# Fitting a minibinder to a DUF306 protein

A tryptophan, with its broad ring and hydrogen-bonding nitrogen, sits in a loop at the binding site of our target, a DUF306 domain-containing protein from Hyphomicrobiales. Facing it is a helical minibinder of 94 residues. Every structure and outcome here is computed, and none comes from a measurement.

Target sequence: MTKTAAALALLLSLGASSAHAAPAGKPDFLGKWTIVSSQPAPWSKPGGKPVASDLKALIGHDVTFRKDRIDAPSPLRCRKPHYEIKAYTPDLLFQGSLTDPDKQATALGYGKSMATLETGCEGAFDFHFLDNDSAMFGLNNRLYRLERKKP

Starting binder: MNEEAKKLFKEQEELVKKFENPNLTAFERKKIVREFFAKQIELMKFMPPEDQKKLRKIAQENFEELNKNPEALKKYLESVEKIYPEVGKSRKKQ

The binder meets the target through its second and third helices. Each trial edits the working design, the best binder so far.

## Trial 1

What happens with p.Lys30Leu and p.Arg56Val? The variant is a poorer predicted binder and has no reliable pose. In the starting binder, Lys30 on helix 2 rests against target Ala124, while Arg56 on helix 3 hydrogen-bonds to the backbone of target Leu98 and touches Thr99 and Pro101. Both replacements are shorter and uncharged, and valine cannot make that bond, but either edit could be responsible.

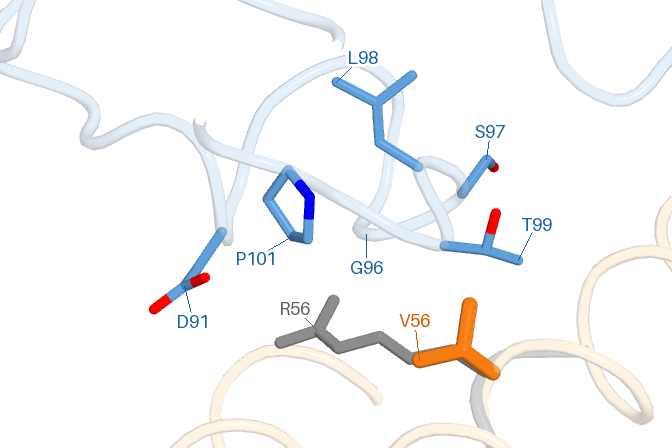
p.Arg56Val is overlaid on the earlier pose near target Leu98, Thr99 and Pro101, with the old side chain gray, the new one orange and target residues blue. Dashes in these pictures mark polar contacts in a single prediction; only those that persist from model to model count as bonds in the text.

## Trial 2

How does the binder fare with p.Arg34Gly and p.Phe63Met? The predicted effect is negative, and the placement becomes uncertain. Arg34 on helix 2 forms salt bridges with target Glu118 and Asp126, and Phe63 on helix 3 lies against target Gln95. Glycine gives up the charge pairing and tends to loosen helices, while methionine trades a flat ring for a flexible chain.

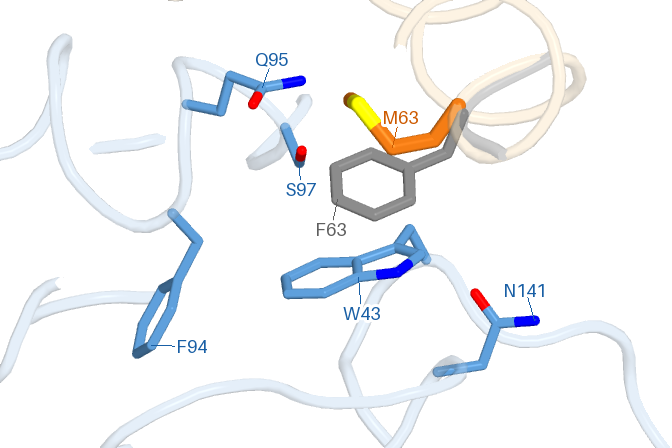
p.Phe63Met is overlaid on the earlier pose near target Trp43, Phe94 and Gln95.

## Trial 3

What do p.Ile41Leu and p.Ser90Gly do? They are predicted to strengthen binding, and both enter the working design. Leu41 on helix 2 touches target Asp91 and Leu92, as isoleucine did, and loop position 90 makes no lasting contact either way. Binder Ala59 now meets target Ser97. Leucine suits helices and may settle more comfortably here, though the contacts do not single out either edit.

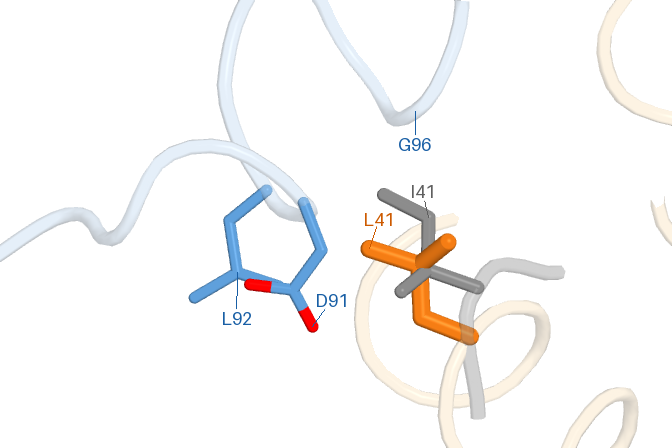
p.Ile41Leu is shown beside target Asp91, Leu92 and Gly96.

## Trial 4

How does helix 3 respond to p.Arg56Ile, p.Ala59Val and p.Phe63Trp? This is a far poorer predicted binder, without a dependable pose. In the working design, Arg56 hydrogen-bonds to the target backbone at Asp91, Gly96 and Leu98. Ala59 sits against target Ser97, and Phe63 against target Trp43, Phe94 and Gln95. Isoleucine cannot supply those bonds, and the other larger side chains may crowd the site.

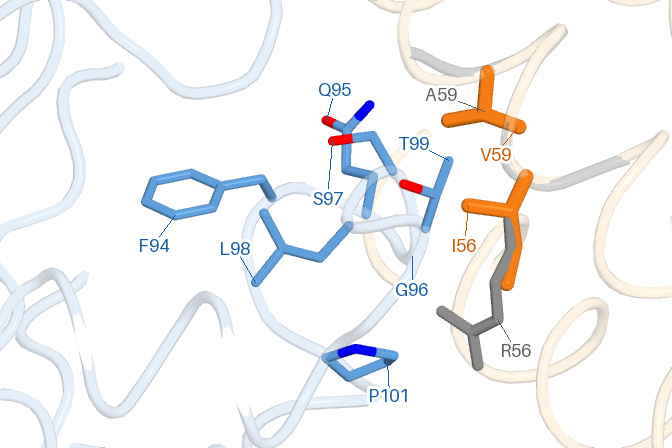
p.Arg56Ile and p.Ala59Val are overlaid on the earlier pose near target Gly96, Ser97 and Leu98.

## Trial 5

What follows from p.Leu41Gln with p.Gln60Leu? The pair is predicted to be strongly deleterious, and no convincing complex emerges. Glutamine at 41 puts a polar group where leucine meets the target's hydrophobic Leu92. On helix 3, Gln60 touches target Trp43 and Ser97 and hydrogen-bonds to the serine's backbone, a bond that leucine's side chain cannot make.

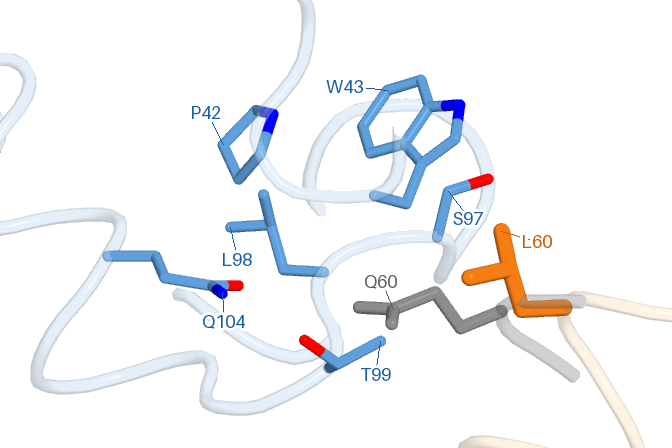
p.Gln60Leu is shown near target Trp43 and Ser97.

## Trial 6

What about p.Glu13Leu, p.Gln60Lys and p.Tyr84Phe? The result is a far better predicted binder, which becomes the working design. Lys60 still lies against target Trp43 and Ser97, though without glutamine's backbone bond. Position 13 in helix 1 and position 84 in a loop have no persistent target contact before or after.

Elsewhere, binder Lys30 gains a hydrogen bond to the backbone of target Ala124. Arg34 trades its packing against target Glu118 for Tyr88 and Leu92, keeping its salt bridges, and Arg56 loses its backbone bonds to target Asp91 and Gly96. The added positive charge may suit this acidic site, or the remote edits may steady the fold. The credit is shared.

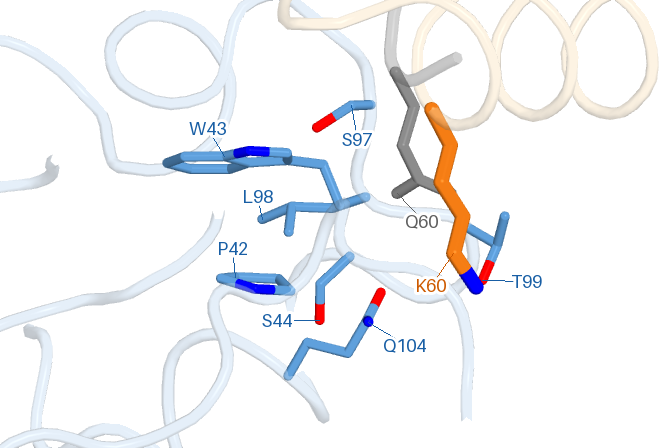
p.Gln60Lys is shown near target Trp43 and Ser97.

## Trial 7

Where do p.Phe27Leu and p.Glu64Gln lead? They are predicted to be about neutral and are not kept. On helix 2, Leu27 retains phenylalanine's contact with target Gly120 and adds Cys121 and Ala124. On helix 3, Glu64 hydrogen-bonds to target Trp43 and the backbone of Asn141, whereas Gln64 still bonds to Asn141 but lets go of the tryptophan. Both edits may be tolerated, or their effects may cancel.

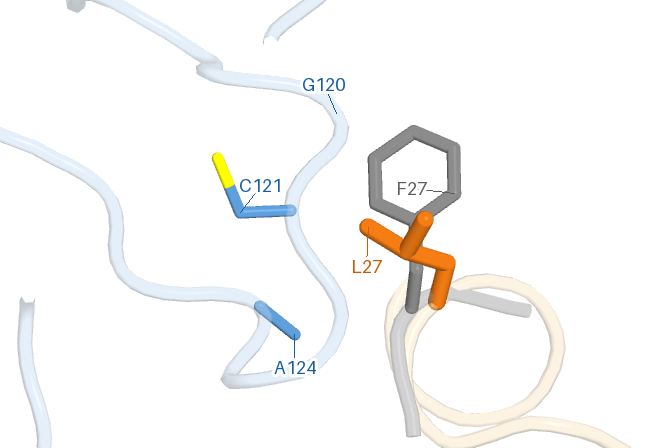
p.Phe27Leu is shown beside target Gly120, Cys121 and Ala124.

## Trial 8

What comes of p.Phe37Val, p.Phe63Tyr and p.Asn67Asp? The predicted effect is strongly negative, and the binder shifts position. All three residues surround target Gln95. Val37 on helix 2 still touches it, with a smaller side chain. Tyr63 keeps phenylalanine's partners and adds a backbone hydrogen bond with Gln95, while Asp67 on helix 3 loses asparagine's bond to it. Binder Arg34 and Ala38 also leave target Leu92, suggesting that a changed fit around the glutamine disturbs neighboring packing.

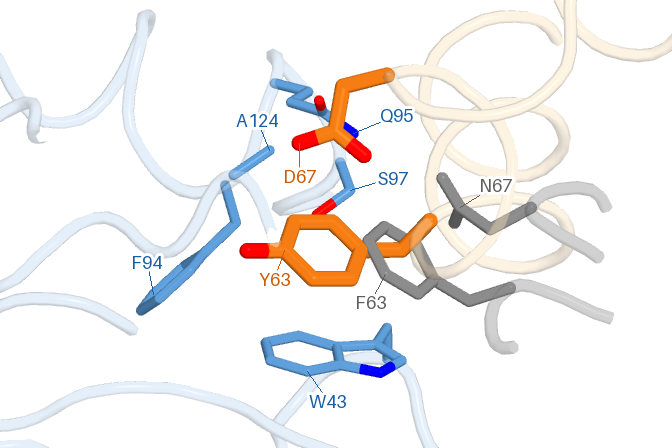
p.Phe63Tyr and p.Asn67Asp are shown near target Trp43, Phe94 and Gln95.

## Trial 9

What is the effect of p.Lys30Gln, p.Leu41Pro and p.Asn67Tyr? They are predicted to weaken binding greatly, leaving the pose unresolved. Lys30 pairs with target Asp126 in the working design, a salt bridge that neutral glutamine cannot form. Proline is likely to distort helix 2 beside target Leu92, and tyrosine is bulky for the spot where Asn67 bonds to target Gln95.

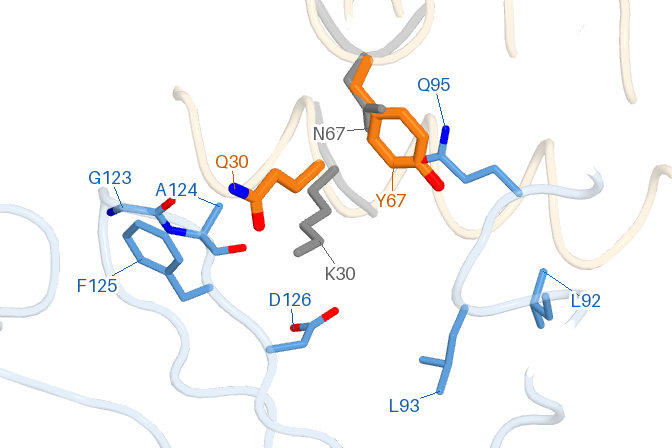
p.Lys30Gln and p.Asn67Tyr are overlaid on the earlier pose near target Gln95, Ala124 and Asp126.

## Trial 10

How do p.Phe27His and p.Lys60Glu compare with the working design? They make a poorer predicted binder. His27 still touches target Gly120. Glu60 stays against target Trp43, reaches Pro42, and hydrogen-bonds to Thr99 and Gln104, while its backbone bonds to that of Ser97. These richer contacts do not explain the decline. The charge reversal or the more polar ring at 27 may cost more than the new bonds repay.

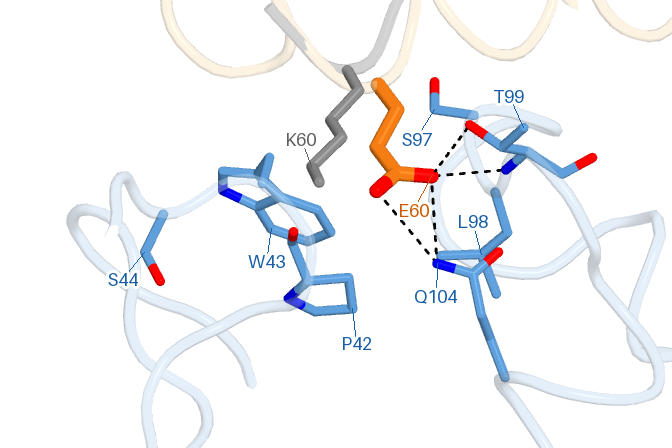
p.Lys60Glu is shown near target Trp43, Ser97, Thr99 and Gln104.

## Trial 11

What happens when p.Ala26Arg joins p.Phe27Met and p.Arg56Glu? The combination is predicted to be highly deleterious, with no trustworthy placement. Ala26 on helix 2 only grazes target Glu122 and Ala124, so arginine adds considerable bulk there, while methionine removes the ring over target Gly120. Arg56 forms a salt bridge with target Asp91 in the working design, and glutamate would probably be repelled instead.

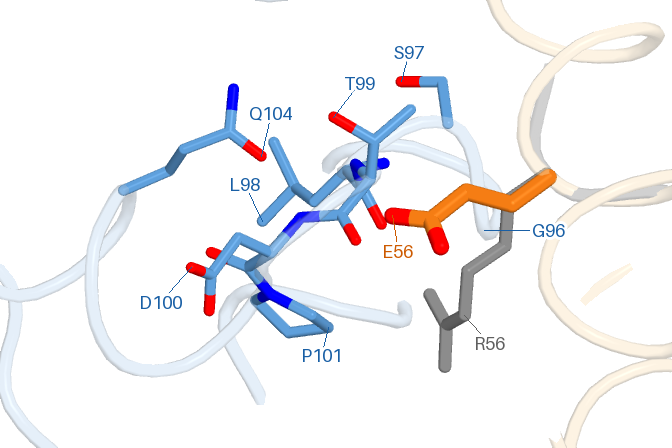
p.Arg56Glu is overlaid on the earlier pose near target Leu98, Thr99 and Asp100.

## Trial 12

What do p.Phe27Thr and p.Phe63Asn bring? Predicted binding weakens sharply, and the binder finds no settled position. Both edits replace a large hydrophobic ring with a small polar group. That plausibly leaves too little surface against target Gly120 at position 27, and against target Trp43, Phe94 and Gln95 at position 63.

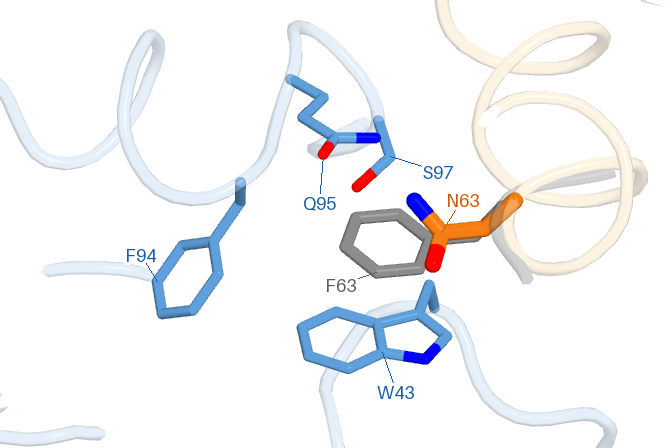
p.Phe63Asn is overlaid on the earlier pose near target Trp43, Phe94 and Gln95.

## Trial 13

How does helix 2 take p.Ala26Trp, p.Lys30Arg and p.Leu41Ala? The variant is a much poorer predicted binder whose pose is uncertain. Tryptophan may crowd target Glu122 and Ala124, and alanine offers less to target Leu92. Arginine preserves the charge that pairs Lys30 with target Asp126 but changes its shape, and this trial cannot judge that swap alone.

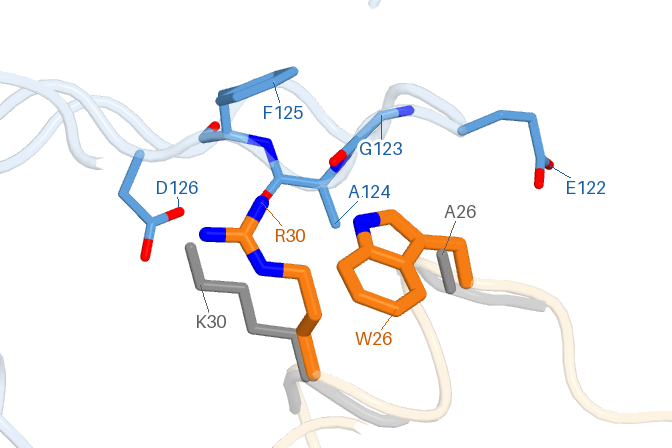
p.Lys30Arg and p.Ala26Trp are overlaid on the earlier pose near target Glu122, Ala124 and Asp126.

## Trial 14

What results from p.Arg56His and p.Ala59Leu? Their predicted effect is heavily negative, and no clear binding arrangement remains. Histidine is shorter than arginine and mostly neutral, so it is unlikely to pair with target Asp91 while bonding to the Leu98 backbone. Leucine, like valine earlier, may be too large where Ala59 meets target Ser97.

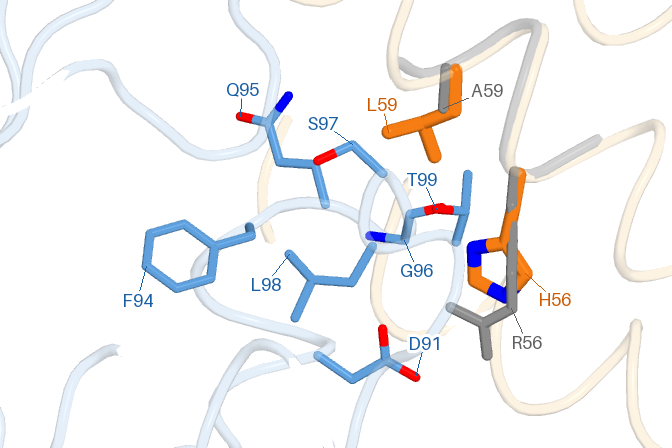
p.Arg56His and p.Ala59Leu are overlaid on the earlier pose near target Asp91, Ser97 and Leu98.

## Trial 15

What do p.Lys30His, p.Arg56Tyr and p.Glu64Ser do together? They are predicted to weaken binding severely, and the pose cannot be trusted. Histidine and tyrosine replace the flexible, positive side chains that pair with target Asp126 and Asp91, respectively. Serine is probably too short to reach target Trp43 and Asn141 as Glu64 does.

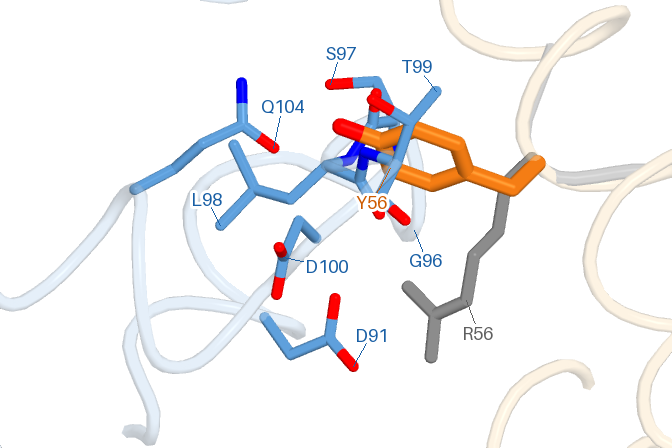
p.Arg56Tyr is overlaid on the earlier pose near target Asp91, Gly96 and Leu98.

## What this target wants

The best design comes from trial 6 and carries p.Glu13Leu, p.Ile41Leu, p.Gln60Lys, p.Tyr84Phe and p.Ser90Gly. It is a far better predicted binder than the start, with a confidently modelled interface.

Final binder: MNEEAKKLFKEQLELVKKFENPNLTAFERKKIVREFFAKQLELMKFMPPEDQKKLRKIAKENFEELNKNPEALKKYLESVEKIFPEVGKGRKKQ

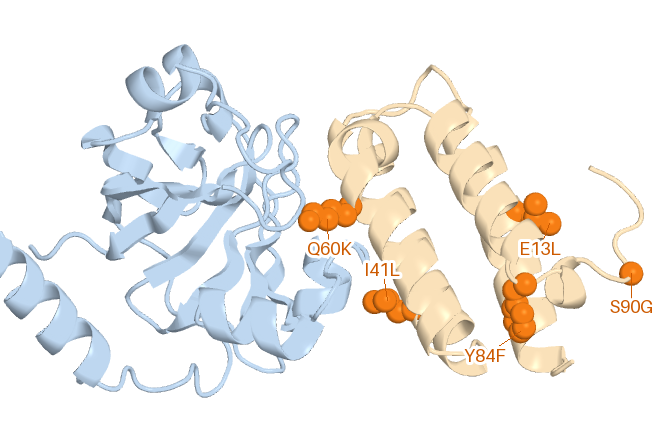
The final complex shows the target in pale blue and the binder in pale orange, with side chains that differ from the start as orange spheres.

Because edits always came in groups, each position's preference is an inference. The predictions favor long, positive side chains facing the target's acids: binder Lys30 at Asp126, Arg34 at Glu118 and Asp126, and Arg56 at Asp91. Lys30 and Arg56 also bond to the target backbone.

Around target Gln95, they favor binder Phe37 and Phe63 for packing, alongside Val33, and Asn67 for hydrogen bonding. Target Leu92 is matched by binder Leu41 and Ala38, and target Ser97 by the small Ala59. Beside target Trp43, the favored binder residues are Lys60 and a hydrogen-bonding Glu64, though glutamine at 64 with leucine for Phe27 does about as well.

The predictions argue against removing the positive charges, replacing Phe63, adding bulk at 26 or 59, and putting polar residues at 27 or a small, polar or helix-breaking residue at 41.